# Tuning a helical minibinder against a DUF488 protein

The target is a DUF488 domain-containing protein from Avibacterium avium, and the sequence used here may be a single domain of it.

Target sequence: MRFTVKRIYDKDFSQNDFRVLLDRLWPRGVSKLNAHITLWEKELSPSSELRKRYHRAEMPYSEFAQQYTQELTQNTELVQDFLQKIANQNEVVLITAVKDIAHSHVPILLKMLENDLNR

Starting binder, a 92-residue miniprotein: QDSAFNQVRYLKRRFGKATDDPEFLRQFRQYQRIGREYDRVNERLIRAQRSGGGGSGSREIRRLERQLDRLEDRLDDQDDKLDKAARKARRQ

Here is the predicted structure of the unmutated complex.
């Protein structure tokens, strides 16, 4: 299984992509009818409290990553449930509205998913 | 996506047995009401963006974006209340 990461606002989506939205809020300016989101996995995103503190620049990315990893490890049933939903897919497109993906929650979640799949 | 079964699975995964608590359910219903308002304002934004720009079009887009800012803050606050209500219900 392979993961590709894209922004919801990118233009290079394929018609048959298996599209997983990883944001807690639905992206502004995006039609639910036209986005063709296959799964909206709100519960895998960071808690609202953690997201707000990071957005307010109250912590560096390394601390955000540590705390978000703790949230995910405290909710392993959610991660395993998600892995079951995608088990039959060869490729999954992970999607966020966040502009700076490299400093978002997505690389942290992706690393955990890849580690779990290698077990 | 909005089926009752999917809502129950989501609630159980995130909140566990707190979904049996009336105070938690009251807070969740409030969260849903704010979410529906967010969706309505977002549809207006989509239409305004398709109509294109110019002076008055740009002012409408900025107005709608400010409304979404406020609704996002309310959703974040309500989400925190849900987490607090869930922790309280689990201790009972």

The site centres on a target loop running from Arg24 to Lys32, along with nearby helical residues that include Glu43, Ser48, Arg51 and Lys52. Much of it is positively charged, with hydrophobic side chains at Leu25 and Trp26. The binder's second and third helices face the loop, while its first lies by target Glu43.

All structures here are computed, and every verdict on binding comes from a prediction about the interface, never from a measurement. Each mutant is built from, and compared with, the working design, meaning the best one so far.

## 1. Positions 1 and 80

With leucine in place of Gln1 and arginine in place of Asp80, predicted affinity is about the same. Leu1, at the binder's tip, only grazes target Ile37. On the third helix, Asp80 forms a salt bridge with target Lys52, whereas Arg80 puts a positive charge beside that lysine. Tolerance of this reversal suggests that the bridge contributes little. The edits are not kept.

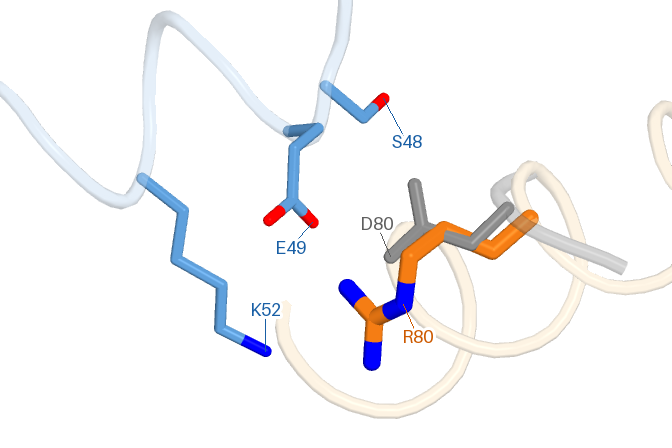
Arginine in place of Asp80 near target Ser48, Glu49 and Lys52, with the old side chain gray, the new one orange and the target's residues blue. Only one of the repeated predictions is pictured each time, with dashes for its possible hydrogen bonds; the discussion ignores those that don't recur across predictions.

## 2. Position 69

Asparagine in place of Asp69 is predicted to bind worse. This third-helix residue goes from a salt bridge with target Arg28 to a hydrogen bond. Since the two side chains are nearly the same shape, the missing charge is the likely cause. Asp69 stays.

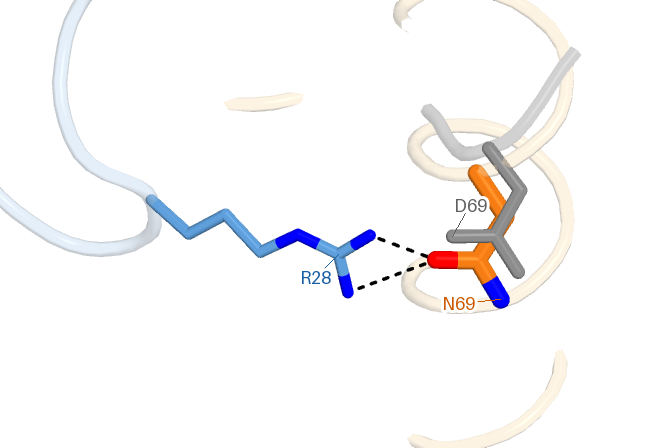
Asparagine in place of Asp69, beside target Arg28.

## 3. Position 76

Tyrosine in place of Asp76 gives what is expected to be a much weaker binder. The third-helix aspartate pairs with target Arg51 and rests against Ser48 and Lys52. The tyrosine instead lies against target Arg24, Leu25, Ser48 and Arg51, and the binder docks differently. In this setting, the ring may not fit without disturbing the interface. The mutant is dropped.

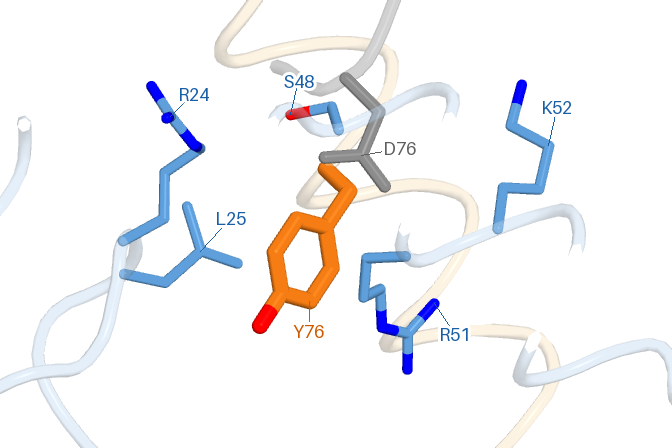
Tyrosine in place of Asp76, among target Arg24, Leu25, Ser48, Arg51 and Lys52.

## 4. Position 39

Predicted affinity falls sharply with asparagine in place of Asp39. The aspartate, on the second helix, forms a salt bridge with target Lys32 at the end of the loop. The mutant cannot be placed reliably on the target, so its contacts are unknown, but so large an effect from neutralizing a side chain suggests that this charge pair is an anchor. Asp39 is retained.

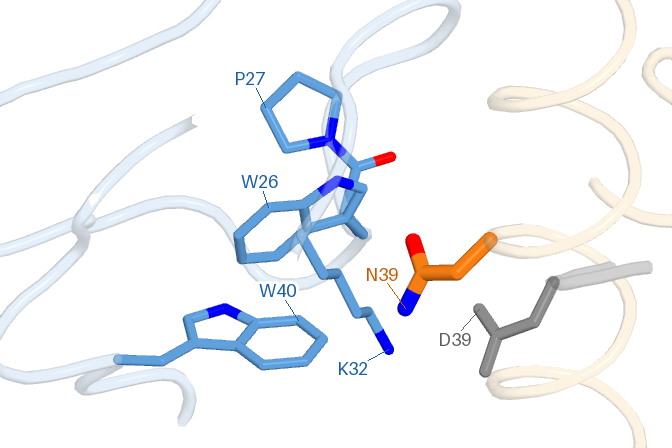
Asparagine in place of Asp39, laid onto the working design's pose near target Trp26, Pro27, Lys32 and Trp40.

## 5. Positions 46 and 72

Valine in place of Ile46, with alanine in place of Glu72, leaves predicted binding essentially unchanged. Val46, on the second helix, covers target Gly29, Val30 and Ser31 just as isoleucine does. On the third helix, Ala72 gives up the glutamate's salt bridge with target Arg28 and most of its contact with Leu25. New contacts from binder Asn42 and Leu45 to the loop may compensate. Neither edit is adopted.

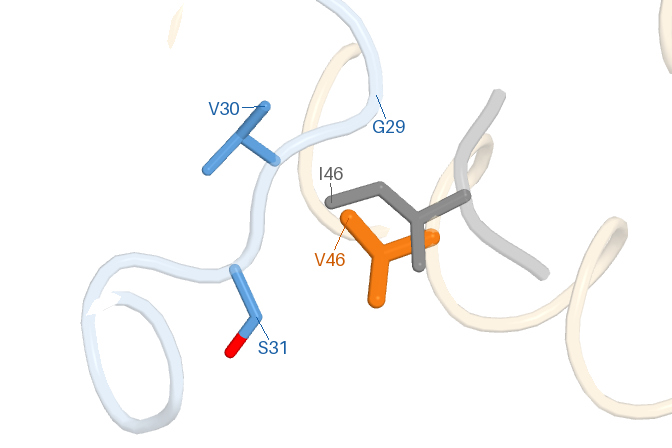
Valine in place of Ile46, against target Gly29, Val30 and Ser31.

## 6. Positions 38 and 72

The mutant with tryptophan in place of Tyr38 and valine in place of Glu72 is predicted to bind far worse. In the working design, second-helix Tyr38 lies against target Trp26 and hydrogen-bonds to its backbone, while Glu72 meets target Leu25 and Arg28. No dependable pose emerges for the mutant. A larger ring could crowd the loop, and branched valine is a poor helix former, but the effects cannot be separated. Both edits are discarded.

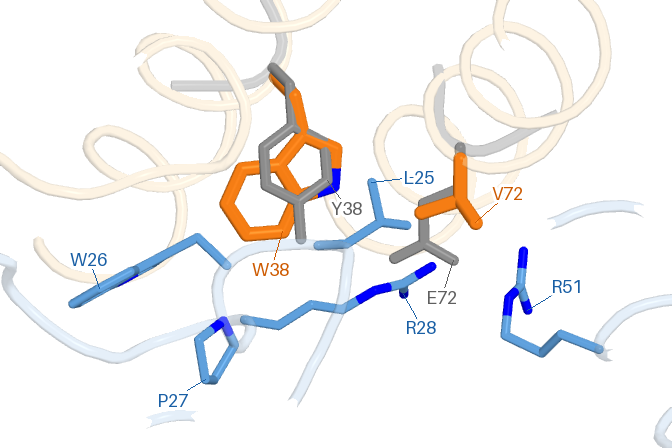
Tryptophan in place of Tyr38 and valine in place of Glu72, laid onto the working design's pose near target Leu25, Trp26, Pro27, Arg28 and Arg51.

## 7. Positions 1 and 38

Predicted affinity holds level with tryptophan in place of Gln1 and leucine in place of Tyr38. Neither new residue keeps a lasting contact with the target, so the tyrosine's hold on target Trp26 is gone. Binder Asn42 and Asp80 gain hydrogen bonds to the backbone of target Val30 and Glu49, respectively, perhaps offsetting the loss. The working design stands.

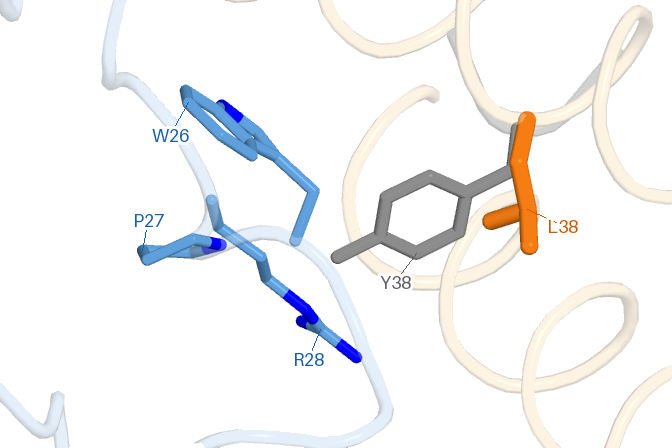
Leucine in place of Tyr38, near target Trp26, Pro27 and Arg28.

## 8. Positions 50 and 75

Glutamate in place of Arg50, together with phenylalanine in place of Leu75, is expected to make a stronger binder. Position 50, on the second helix, has no persistent target contact before or after. Third-helix Phe75 rests on target Leu25, as the leucine does, but offers a broader hydrophobic face. Binder Tyr38 now reaches Leu25 too, and binder Tyr10 gains a hydrogen bond to target Glu43.

Fuller burial of Leu25 is a plausible explanation, although a more negative binder might also suit this basic site. Both edits enter the working design.

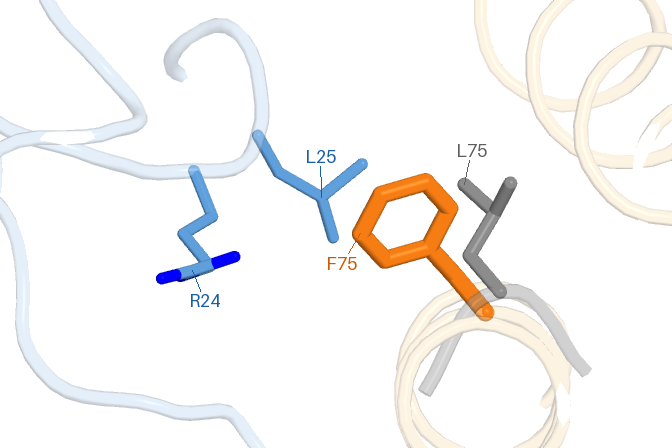
Phenylalanine in place of Leu75, beside target Arg24 and Leu25.

## 9. Positions 72 and 76

With tyrosine in place of Glu72 and glutamate in place of Asp76, predicted binding is weaker. Glu76 preserves the salt bridge with target Arg51. Tyr72 still touches target Leu25, but trades the salt bridge with Arg28 for packing and a hydrogen bond with Arg51. Two longer side chains may crowd that arginine, though either edit could be responsible. Neither is kept.

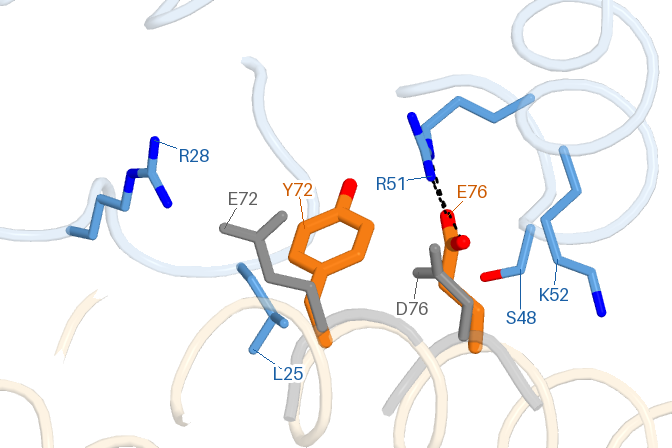
Glutamate in place of Asp76 and tyrosine in place of Glu72, with target Leu25, Arg28, Ser48, Arg51 and Lys52.

## 10. Positions 72 and 80

Proline in place of Glu72 and asparagine in place of Asp80 bring a steep fall in predicted affinity. The salt bridges to target Arg28 and Lys52 disappear, as does a backbone hydrogen bond between binder Glu65 and Arg28. Asn80 settles against target Ser48 and Glu49. Proline is the likelier culprit, since it tends to kink helices and earlier mutants tolerate losing either bridge. The pair is rejected.

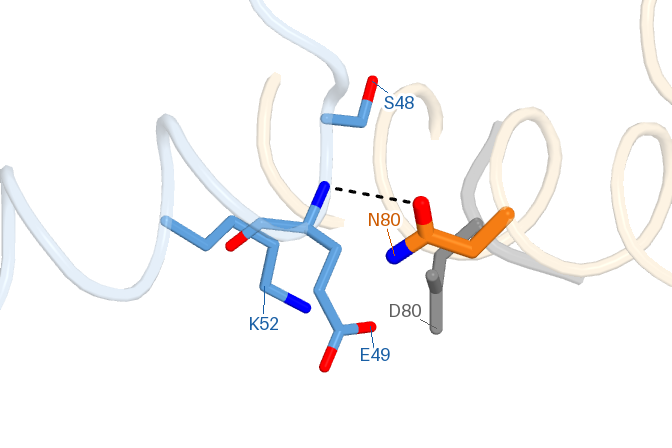
Asparagine in place of Asp80, near target Ser48, Glu49 and Lys52.

## 11. Positions 75 and 77

A mutant carrying glutamine in place of Phe75 and asparagine in place of Asp77 is expected to be a weaker binder. Gln75 still meets target Leu25, but presents a polar amide to a hydrophobic partner. Further along the third helix, Asn77 has a hydrogen bond with target Lys52 where the aspartate has a salt bridge. Either change could carry a cost, and both are set aside.

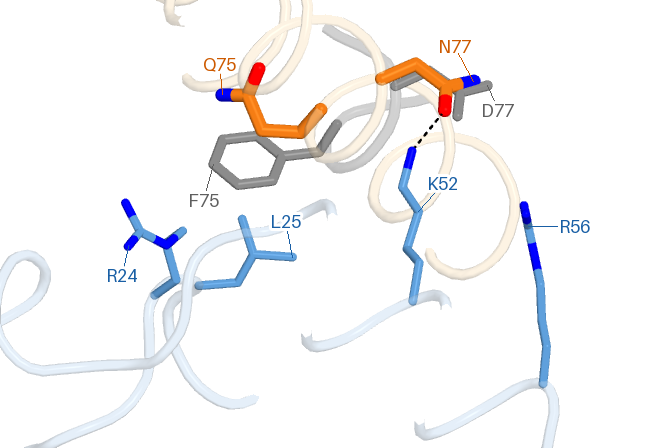
Glutamine in place of Phe75 and asparagine in place of Asp77, with target Arg24, Leu25, Lys52 and Arg56.

## 12. Positions 42 and 72

Predicted binding is far weaker with arginine in place of Asn42 and asparagine in place of Glu72. Second-helix Asn42 lies against target Arg28 and hydrogen-bonds to the backbone of Pro27 and Gly29. A long, positive side chain seems ill suited to that spot, and Asn72 also removes a charge partner of Arg28. With no trustworthy pose for the mutant, the blame cannot be divided. The working design is unchanged.

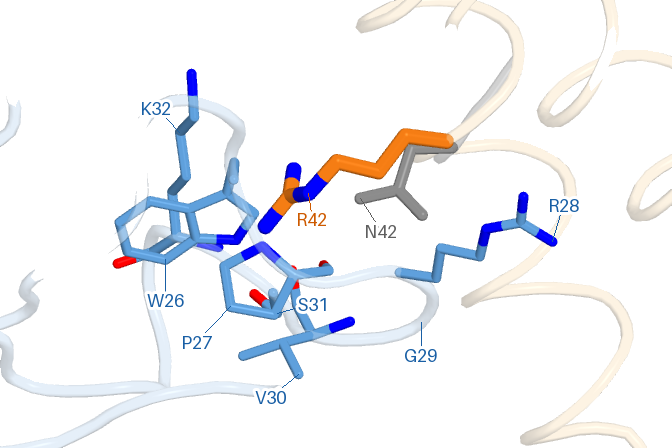
Arginine in place of Asn42, laid onto the working design's pose along the target loop from Trp26 to Lys32.

## 13. Position 72

Phenylalanine in place of Glu72, on its own, is predicted to bind much worse. The ring contacts target Leu25 and Arg51, and the salt bridge to Arg28 is lost. So are the hydrogen bonds from binder Asn42 to target Pro27 and from binder Glu65 to Arg28. Because alanine is tolerated here in mutant 5, lost charge is probably not the whole story: the ring may also shift how the loop sits. Glu72 stays.

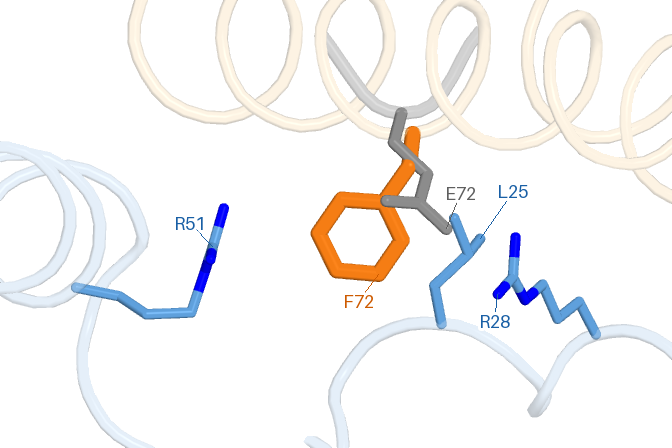
Phenylalanine in place of Glu72, among target Leu25, Arg28 and Arg51.

## 14. Position 65

Arginine in place of Glu65 makes no real difference to predicted affinity. Third-helix Glu65 has a backbone hydrogen bond with target Arg28, which Arg65 merely brushes. With no salt bridge to lose, this position appears indifferent to charge. The edit is not carried forward.

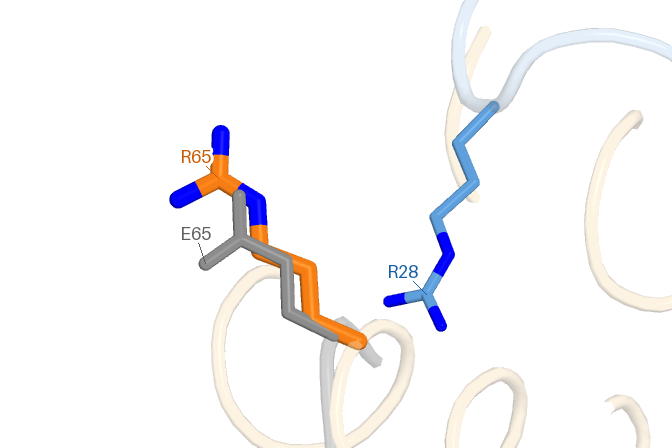
Arginine in place of Glu65, near target Arg28.

## 15. Position 75

Predicted affinity falls with leucine in place of Phe75. The leucine still touches target Leu25, but binder Tyr38 no longer does. This undoes just one edit from mutant 8, leaving Glu50 in place, so it shows that the phenylalanine contributes to that predicted gain, probably by helping enclose Leu25. Phe75 remains.

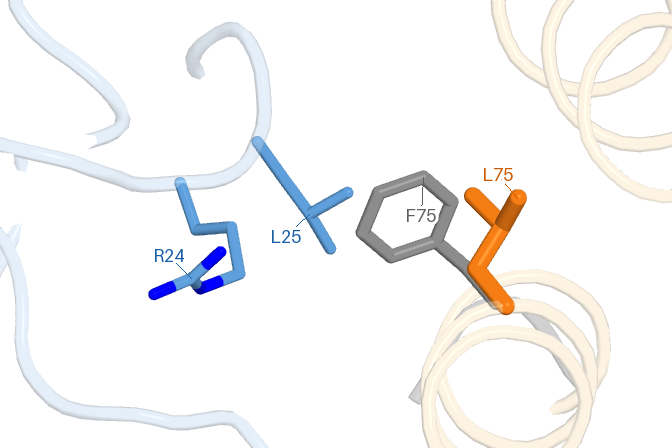
Leucine in place of Phe75, beside target Arg24 and Leu25.

## 16. Position 87

With methionine in place of Arg87, the mutant is predicted to bind about as well as the working design. Neither residue, near the end of the third helix, stays in touch with the target, which fits the lack of effect. Arg87 is left as it is.

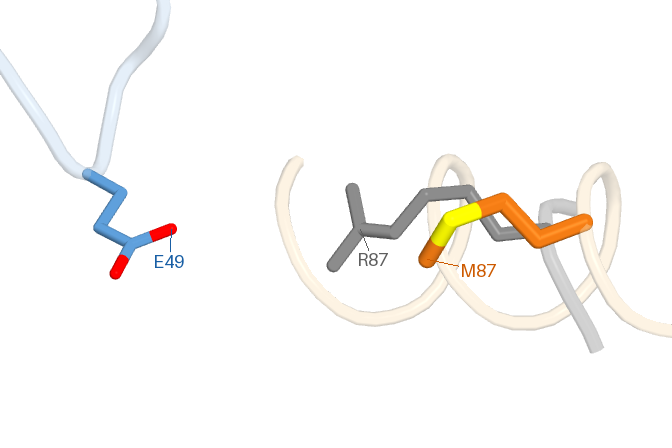
Methionine in place of Arg87, shown with target Glu49.

## 17. Positions 68 and 75

Isoleucine in place of Leu68, combined with glutamine in place of Phe75, is predicted to bind worse. These third-helix positions keep their respective partners, target Arg28 and Leu25. Binder Tyr38, however, leaves Leu25 and bonds to the backbone of Arg28, while binder Asn42 and Glu65 lose hydrogen bonds to the loop. The result fits a preference for a ring at position 75, though the isoleucine's share is unknown. Both edits are dropped.

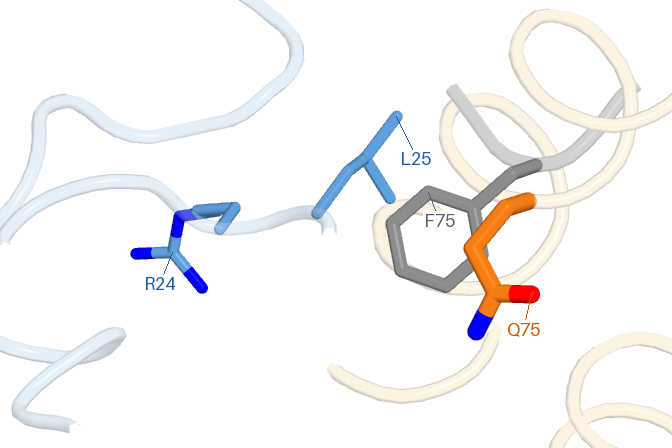
Glutamine in place of Phe75, beside target Arg24 and Leu25.

## 18. Position 14

Predicted binding is weaker with tyrosine in place of Arg14. In the current working design, this first-helix arginine forms a salt bridge with target Glu43. The tyrosine instead rests on target Leu78 and hydrogen-bonds to Asp81. These neutral contacts apparently do not make up for a positive charge beside an acidic patch. Arg14 is kept.

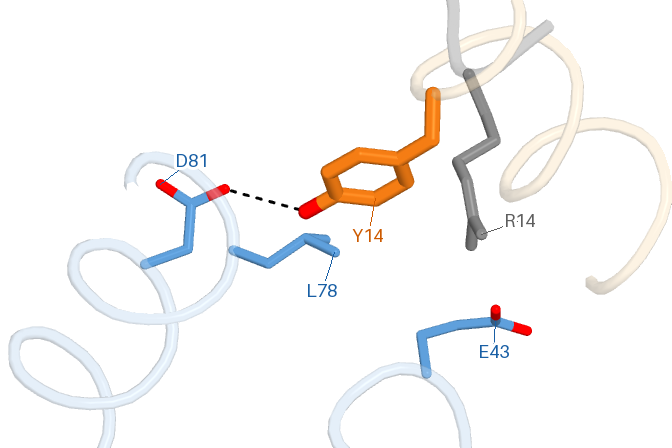
Tyrosine in place of Arg14, with target Glu43, Leu78 and Asp81.

## 19. Position 76

With tyrosine in place of Asp76, predicted affinity rises. The salt bridge with target Arg51 gives way to a hydrogen bond, and the ring lies against target Leu25, Ser48 and Arg51. Neighbouring binder Phe75 now also reaches target Arg24. Elsewhere, binder Arg13 takes over from Arg14 in pairing with target Glu43, while binder Asp80 loses its bridge to target Lys52 and binder Asn42 its bond to target Pro27.

The same edit is predicted to be very damaging in mutant 3, which lacks Glu50 and Phe75. Perhaps the phenylalanine lets the two rings settle together around Leu25. An edit's value evidently depends on the sequence that receives it. Tyr76 joins the working design.

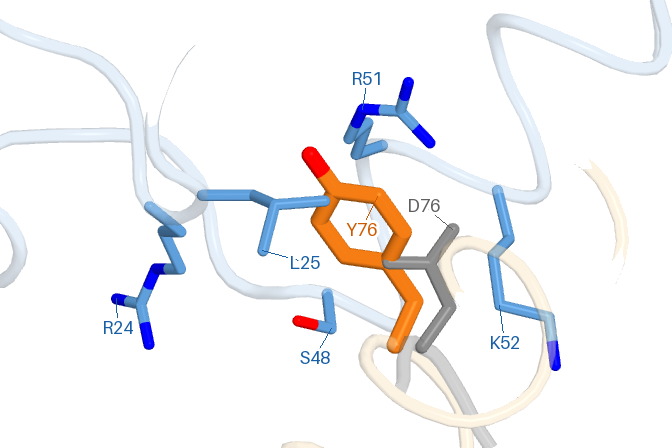
Tyrosine in place of Asp76, among target Arg24, Leu25, Ser48, Arg51 and Lys52.

## The resulting design

Mutant 19 is the best design overall, with glutamate in place of Arg50, phenylalanine in place of Leu75 and tyrosine in place of Asp76. It is predicted to bind better than the starting design, and its interface is modelled with confidence.

Final sequence: QDSAFNQVRYLKRRFGKATDDPEFLRQFRQYQRIGREYDRVNERLIRAQESGGGGSGSREIRRLERQLDRLEDRFYDQDDKLDKAARKARRQ

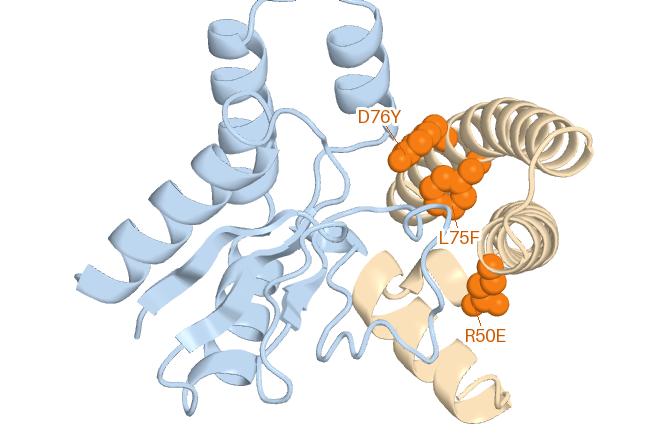
The whole final complex, with the target pale blue, the binder pale orange and the side chains that differ from the start as orange spheres.

## What this target wants

The predictions favor aromatic side chains around target Leu25: phenylalanine at binder position 75 and tyrosine at 76, the latter only once Phe75 and Glu50 are present. Binder Tyr38 adds to this cluster, though it appears replaceable in the starting design.

They also favor specific charge pairs, most clearly binder Asp39 with target Lys32 and binder Asp69 with target Arg28. Even the matching amides are predicted to bind worse. Glutamate suits binder position 72, beside Arg28, and arginine suits position 14, near target Glu43. Along the target loop, the modelled interface uses a small hydrogen-bonding residue at binder position 42 and aliphatic ones at 46 and 68. Binder positions 1, 65, 80 and 87 look permissive.

The predictions argue against neutralizing Asp39 or Asp69, putting leucine or glutamine at 75, or placing an aromatic ring or proline at 72. Tryptophan at 38 and arginine at 42 also call for caution, although each appears only alongside an edit at 72.